The target was adenosylmethionine decarboxylase from Hyphomicrobiales, an enzyme of polyamine biosynthesis; the sequence used may represent one domain of it. The site was a largely hydrophobic patch of helix and strand bordered by polar and charged residues, and the binder was a 112-residue nanobody.

Target sequence: MNNARFLTDSRRIIKALRQASKDAHANLLAVHHHIFTPDGGVTAFALLAESHISIHTWPESSYAALDIFMCGACDPLACLPALTSALLPSRLVITRVMRGIASCEALALASD

Starting nanobody: EVQLVESGGGLVQAGGSLRLSCVASGILLRDSILAWYRQPPGNERDWVATIDDRSSAYADSVKGRFTVSRDNAKNTLYLQMNSLEPEDTATYYCWDLNQNIWGQGTLVTVSS

Predicted complex (target, then binder):
């Protein structure tokens, strides 16, 4: 599986954010992104009600970092399929953190 | 040597049930994020379910019919599949996301 295919494709990244939000049954409020020169790295952010998903890509290093923060009934595990099939994972590092009250959870992912 | 081995697949009539197992060797599953995927004939792998130490998440197509669970003492991941439909016909794979290791798959055929 080629881990670099997703890293410069901002439209595909945004589609993955929207799908992950739907899969988690989250209330998507906005998606913002920026494409960096010269390597085409993407920063994208899905603003959700009381939650968020962020993606940063470094095509020059074949690297991506993601954060999934969710509260209430939404479960960040439901976000993983859309995001991992778009990341082209050759290796994943996942850190899970409970935050604040027990109903909020963050997943941090790095792919290279 | 790290391996994941699925079993429990077979031929079943629509409306029937099967339980799949995924036994790990060479690693302990207890702290991993684990998933089931399936590959219908001639198609790409589709997400089915994901589980960690606190919760589980399901694809909409299987919600209410499939249950993912884990027995840490047996180092085994399970997928209980009820109310099976012909569209559930696929090779089912387990995946340890933390180790990025897949099993070799077990075939489920649901006949009408």
């Amino acid at each position: 599986m080629n881990n670099a295919r997703f890293l410069t494709d901002s439209r595909r990244i945004i589609k993955a954010l929207r799908q992950a939000s739907k899969d988690a049954h989250a209330n998507l409020l906005a998606v913002h992104h920026h494409i960096f020169t010269p390597d085409g790295g993407v920063t994208a952010f899905a603003l959700l009600a009381e939650s968020h998903i962020s993606i940063h890509t470094w095509p020059e290093s074949s690297y991506a970092a993601l954060d999934i923060f969710m509260c209430g009934a939404c479960d960040p595990l439901a976000c993983l399929p859309a995001l991992t099939s778009a990341l082209l994972p050759s290796r994943l590092v996942i850190t899970r953190v409970m935050r604040g009250i027990a109903s909020c959870e963050a997943l941090a992912l790095a792919s290279d | 040597e790290v391996q994941l081995v699925e079993s429990g697949g077979g031929l079943v009539q629509a409306g029937g049930s099967l339980r799949l197992s995924c036994v790990a060797s060479g690693i302990l599953l207890r702290d991993s994020i684990l998933a089931w995927y399936r590959q219908p004939p001639g198609n790409e792998r589709d997400w089915v379910a994901t589980i960690d130490d606190r919760s589980s998440a399901y694809a909409d197509s299987v919600k209410g019919r499939f249950t993912v669970s884990r027995d840490n003492a047996k180092n085994t991941l399970y997928l209980q599949m009820n109310s099976l439909e012909p569209e559930d016909t696929a090779t089912y794979y387990c995946w340890d996301l933390n180790q990025n290791i897949w099993g070799q798959g077990t075939l489920v055929t649901v006949s009408s």

All structures and outcomes described here were computed, and none was measured. Numbering is sequential along each chain and follows no antibody scheme.

At the start, the nanobody's CDR2 lay across target Asp75, Leu77, Ala78 and Arg96, while CDR3 met target Ser90, Leu92 and Ile94. Framework Trp47 rested on target Ala78 and Pro81, and framework Asp60 and Lys63 hydrogen-bonded to target His25. Each design changed the best nanobody so far, termed the baseline.

The Ile33Ala, Ala57Leu and Leu97Ile variant was predicted to be a weaker binder than the baseline. Ile33 in CDR1 had touched target Leu77 and Ile94, Ala57 in CDR2 target Leu77 and Ala78, and Leu97 in CDR3 target Ile94. Three hydrophobic side chains were reshaped at once, and no reliable complex emerged to show which mattered.

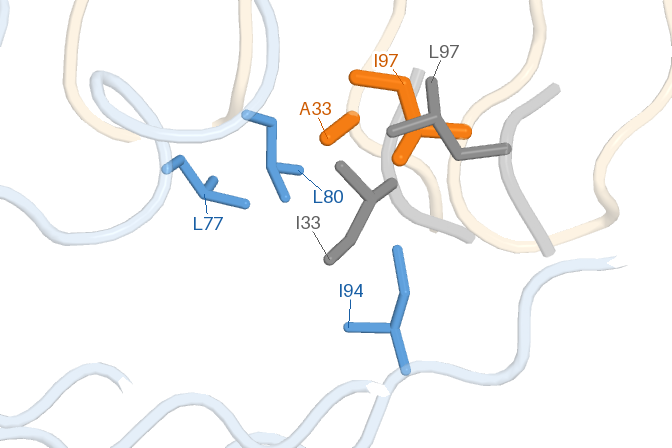
Leu97Ile and Ile33Ala near target Leu77, Leu80 and Ile94, with old side chains in gray, new ones in orange and target residues in blue. Dashes in these pictures mark polar contacts in a single prediction; some don't hold up in repeat predictions, and the text doesn't count them.

The predicted effect of Ile33Val, Asp53Ser and Ser56Thr was weaker binding. In CDR2, Asp53 had formed a salt bridge with target Arg96, whereas Ser56 only grazed target Asp75 and Leu77. Losing the acidic partner of the arginine was a plausible cost, but the binding mode was uncertain and no change was isolated.

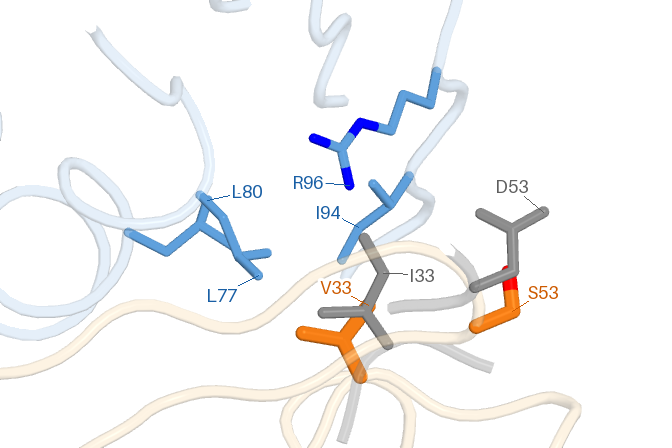
Ile33Val and Asp53Ser near target Leu77, Leu80, Ile94 and Arg96.

Relative to the baseline, Ile51Val, Ser55Val and Asn100Ile lowered predicted affinity. Ile51 had made little contact, but Ser55 in CDR2 had hydrogen-bonded to target Asp75, and Asn100 in CDR3 to the backbone of target Ser90. Hydrocarbon side chains cannot supply these bonds, which may explain why the nanobody could not be placed with confidence.

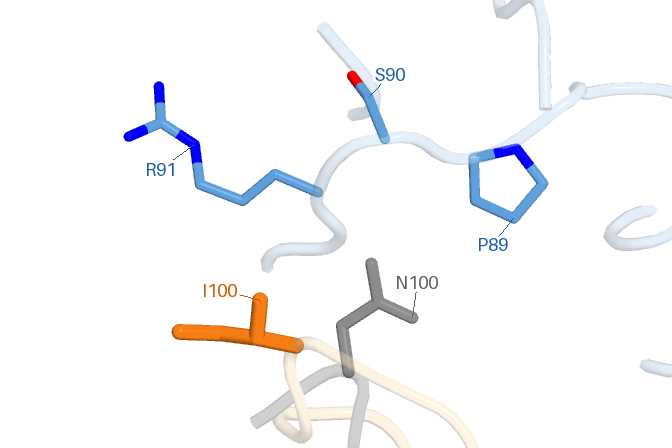
Asn100Ile, laid onto the earlier design's pose, near target Pro89, Ser90 and Arg91.

The Ile33Val variant was predicted to be a much stronger binder and became the baseline. Valine, one carbon smaller, kept the contact with target Ile94 and gave up that with Leu77. It may have let the neighbouring loops settle more closely, although the contacts alone did not explain the gain. The result suggested that the earlier loss with Val33 arose from its companion changes.

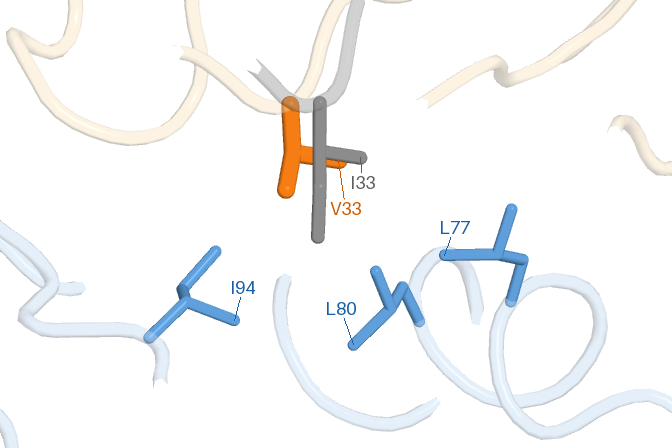
Ile33Val near target Leu77, Leu80 and Ile94.

With Ala57Ser, binding was expected to become much weaker. The alanine methyl group had sat against target Leu77 and Ala78, and the serine variant gave no dependable pose. A hydroxyl is probably costly to bury in so tight and nonpolar a space.

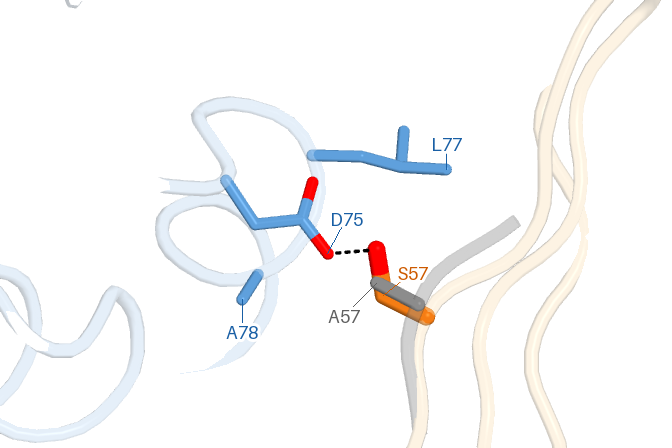
Ala57Ser near target Asp75, Leu77 and Ala78.

Together, Ile51Leu, Arg54Glu and Leu97Ile sharply lowered predicted affinity. Arg54 in CDR2 had lain against target Arg96 and Met98, Leu97 now contacted target Leu80 and Leu92, and Ile51 only brushed target Leu77. Glutamate might have been expected to complement the target arginine, but no convincing complex formed, and its effect could not be separated from the other two changes.

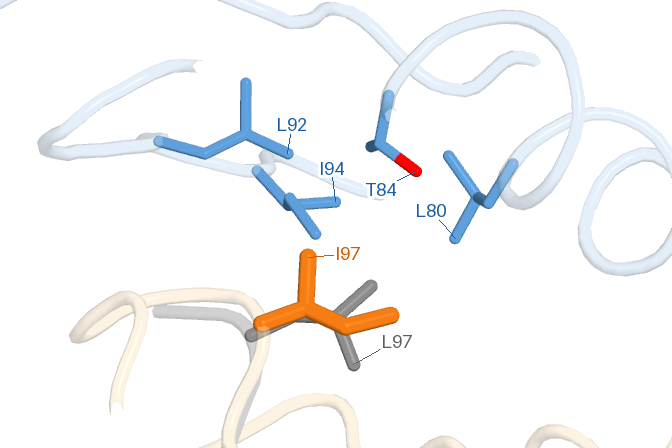
Leu97Ile near target Leu80, Thr84, Leu92 and Ile94.

The Asp52Pro variant was modelled as a far weaker binder, with no well-defined pose. Asp52 in CDR2 had packed against target Leu77 and Arg96 and formed a salt bridge with the latter. Proline removed the charge and may also have distorted the loop.

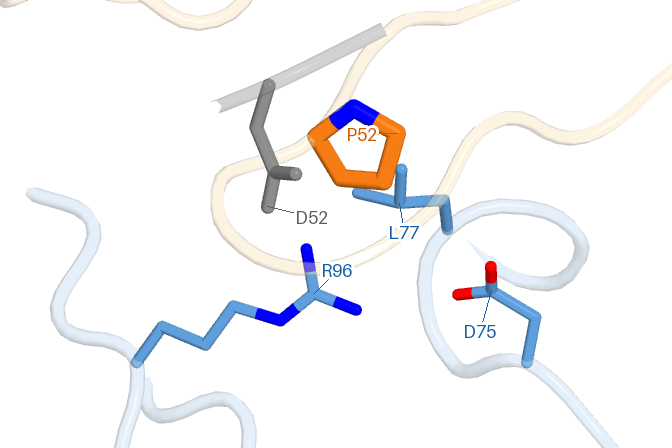
Asp52Pro, laid onto the earlier design's pose, near target Asp75, Leu77 and Arg96.

The computed effect of Arg54Tyr was stronger binding, and the change was carried forward. Tyrosine kept the contacts with target Arg96 and Met98 without placing a positive charge beside Arg96, and an aromatic ring is well suited to lying against an arginine. Elsewhere, binder Leu97 regained target Ile94, and binder Asp52 was no longer close to the like charge of target Glu105.

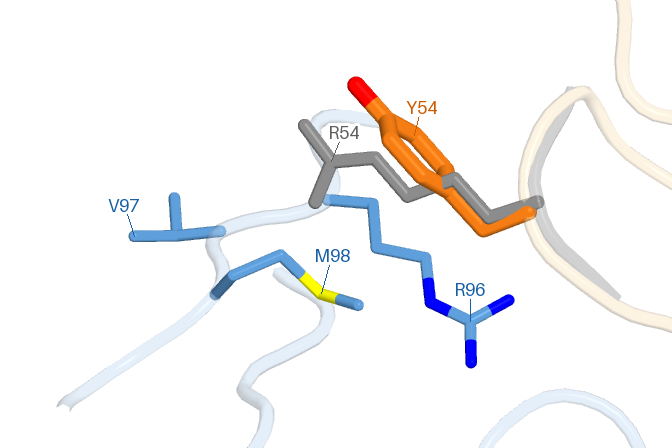
Arg54Tyr near target Arg96, Val97 and Met98.

Against this baseline, Thr50Ser, Tyr54Lys and Trp95Ser greatly reduced predicted affinity. Position 50 in CDR2 loosened its hold on target Leu77, and position 95 in CDR3 lost target Thr84. Lys54 returned a positive charge beside target Arg96 and no longer reached Met98. Binder Asn98 replaced Leu97 against target Ile94, but this apparently did not offset the combined loss of packing.

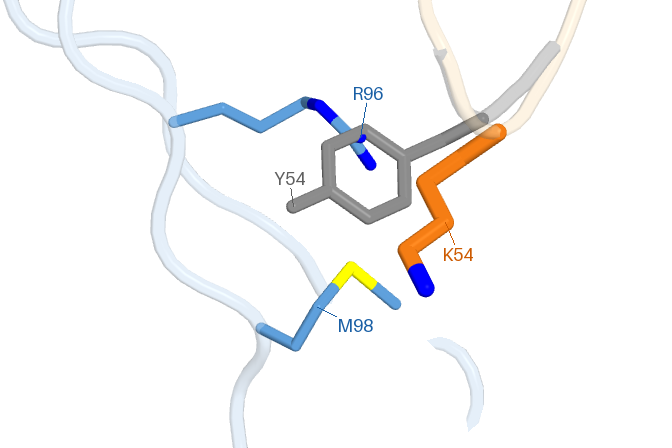
Tyr54Lys near target Arg96 and Met98.

The Ser32His, Ser56Ala and Leu97Val variant was predicted to be a stronger binder and became the baseline. Position 32 in CDR1 made no lasting target contact before or after, and position 56 still only grazed target Asp75 and Leu77. Where leucine had packed against target Leu80, Leu92 and Ile94, Val97 lightly touched Thr84, Leu92 and Ile94. Binder Asn98 gained a backbone-to-backbone hydrogen bond with target Leu92 and a contact with Ile94. A smaller residue 97 may have let CDR3 approach the strand, but no single change could be credited.

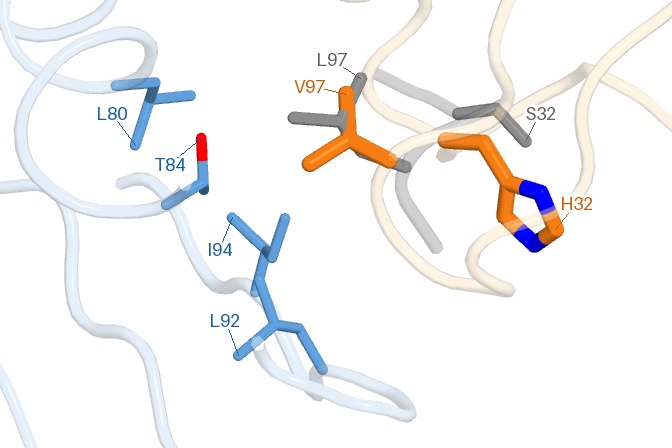
Leu97Val and Ser32His, shown with target Leu80, Thr84, Leu92 and Ile94.

With Ile51Leu, Ala57Ile and Asn98Phe, binding was expected to weaken greatly, and no reliable pose was found. Ile51 had been peripheral, but isoleucine may have crowded the space Ala57 occupied against target Leu77 and Ala78. Phenylalanine could in principle keep the backbone bond of binder Asn98, although its ring may not have fitted beside target Ile94.

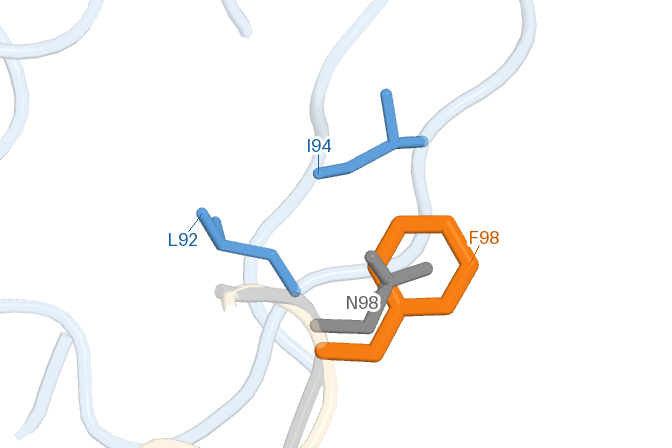
Asn98Phe, laid onto the earlier design's pose, near target Leu92 and Ile94.

Ala57Trp alone sharply lowered predicted affinity and left the binding mode unresolved. The indole was presumably too large for the gap against target Leu77 and Ala78. Taken with the serine result and the combinations containing leucine or isoleucine, this suggested that the position needed a side chain both small and nonpolar.

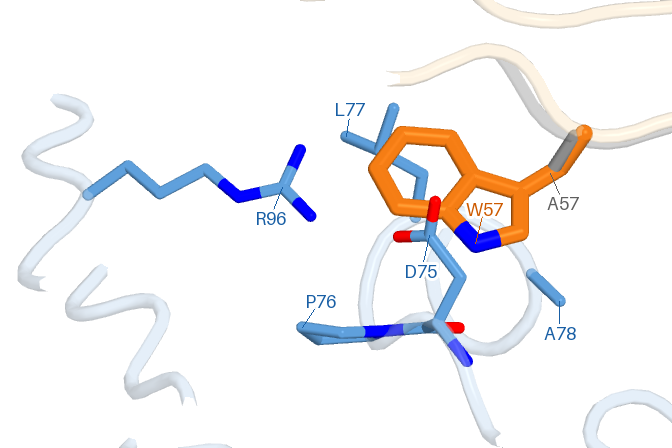
Ala57Trp, laid onto the earlier design's pose, near target Asp75, Leu77 and Ala78.

The Ser55Thr variant was computed to be a much weaker binder. In the baseline, Ser55 hydrogen-bonded to both target Asp75 and Arg96, whereas threonine kept only the bond to Asp75. Its extra methyl group may have prevented the hydroxyl from lying where it could serve both partners.

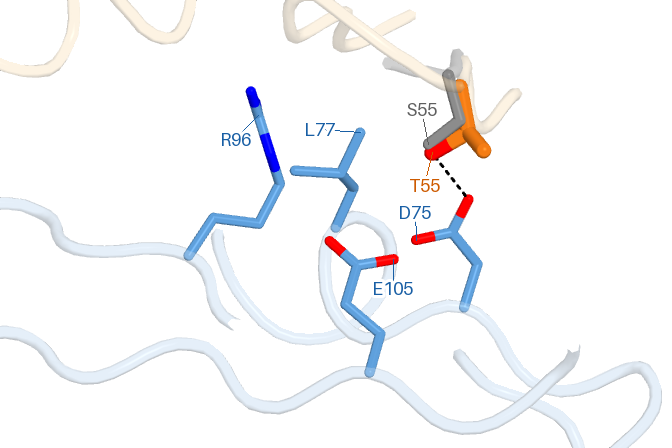
Ser55Thr near target Asp75, Leu77, Arg96 and Glu105.

The predicted effect of Asp52Thr was much weaker binding, with no trustworthy placement of the nanobody. Threonine is close to aspartate in size and less restrictive to the backbone than proline, but cannot form a salt bridge with target Arg96. The result therefore pointed to the carboxylate as an important feature.

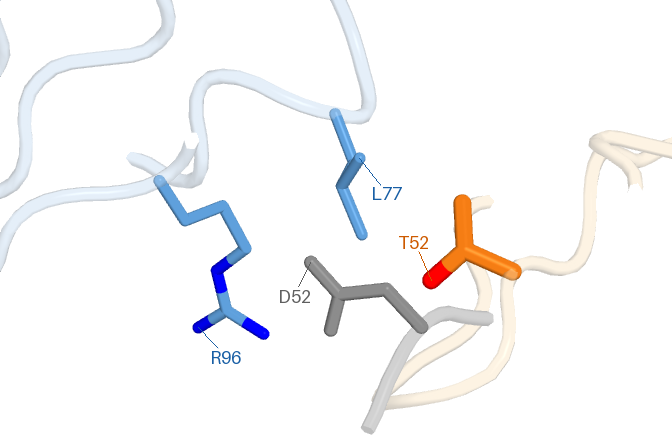
Asp52Thr near target Leu77 and Arg96.

Compared with the baseline, Asp52Glu, Tyr54Trp and Val97Phe greatly lowered predicted affinity. All three enlarged a side chain, two of them against target Arg96 and the third beside target Thr84, Leu92 and Ile94. No credible complex resulted despite the retained negative charge. Crowding was a possible cause, but it could not be assigned to one position.

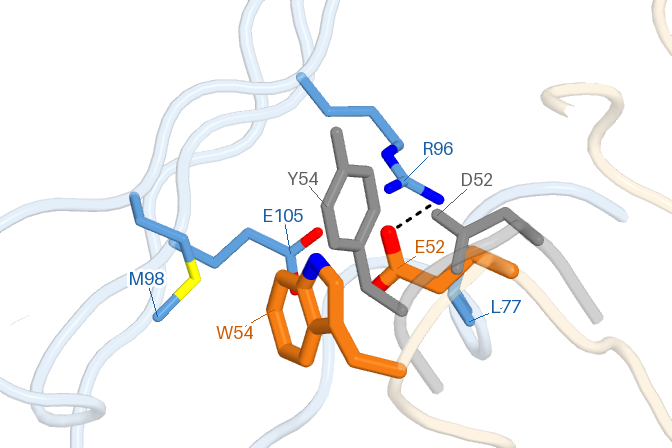
Asp52Glu and Tyr54Trp near target Leu77, Arg96, Met98 and Glu105.

The Asp52Phe, Ser55Asn and Val97Leu variant was predicted to be a far weaker binder, and its pose shifted. Phe52 kept target Leu77 but lost Arg96, Asn55 held neither of the serine's hydrogen bonds, and Leu97 settled against target Leu80. Binder Thr50, Tyr54 and Trp95 also lost their contacts with target Leu77, Arg96 and Thr84, respectively. The polar bonds of CDR2 therefore appeared to help position the whole nanobody.

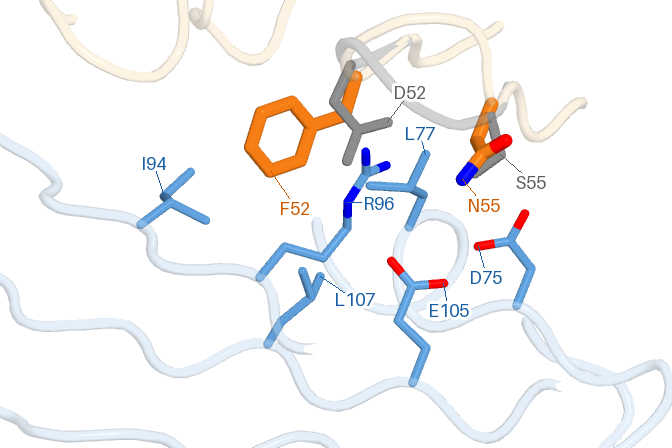
Asp52Phe and Ser55Asn near target Asp75, Leu77, Ile94 and Arg96.

With Ala56Tyr, binding was expected to become much weaker, and the pose was uncertain. Alanine, like serine before it, had only skimmed target Asp75 and Leu77. Light contact evidently did not imply free space, and the ring may have clashed with the target or disturbed CDR2.

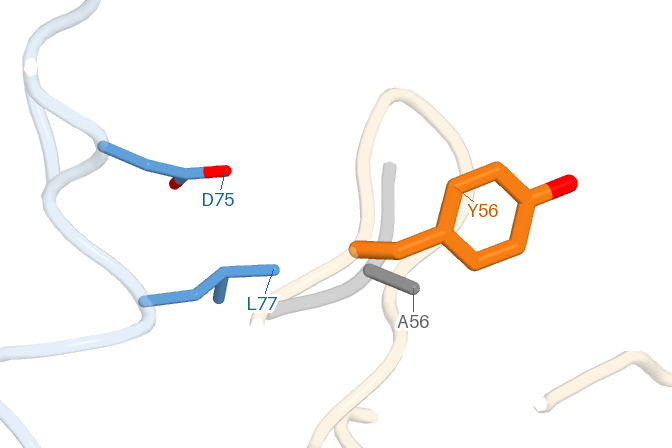
Ala56Tyr near target Asp75 and Leu77.

The best design overall combined Ser32His, Ile33Val, Arg54Tyr, Ser56Ala and Leu97Val. It was predicted to bind much more strongly than the starting nanobody, with a confidently modelled interface.

Final nanobody: EVQLVESGGGLVQAGGSLRLSCVASGILLRDHVLAWYRQPPGNERDWVATIDDYSAAYADSVKGRFTVSRDNAKNTLYLQMNSLEPEDTATYYCWDVNQNIWGQGTLVTVSS

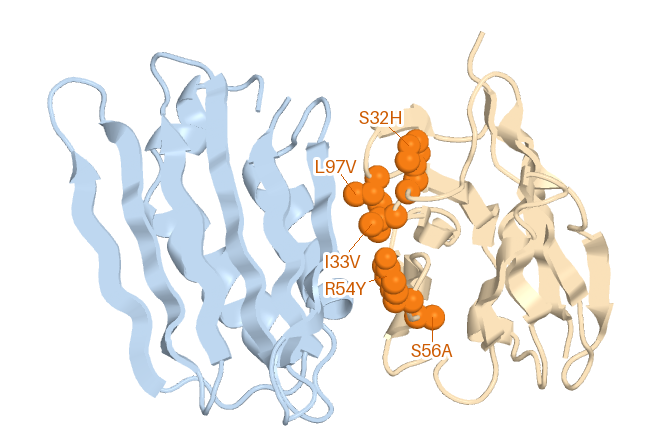
The final complex, with the target in pale blue, the nanobody in pale orange and side chains that differ from the start as orange spheres.

The predictions favored a binder whose CDR2 closely complemented target Asp75 and Arg96. This meant aspartate at binder position 52 for the salt bridge, serine at 55 to hydrogen-bond to both residues, and a neutral aromatic tyrosine at 54 against the arginine. The hydrophobic patch favored compact side chains, with alanine at binder position 57 against target Leu77 and Ala78, and valine at 33 against Ile94.

The best design also had small residues at 56 and 97, with binder Asn98 bonded to the backbone of target Leu92 and Asn100 to that of Pro89 and Ser90. Binder Trp47, Thr50, Asp60 and Trp95 completed the interface, although none was tested alone. The predictions argued against removing the charge at 52, placing a positive charge at 54, enlarging residues 55 to 57, or putting a polar group at 57.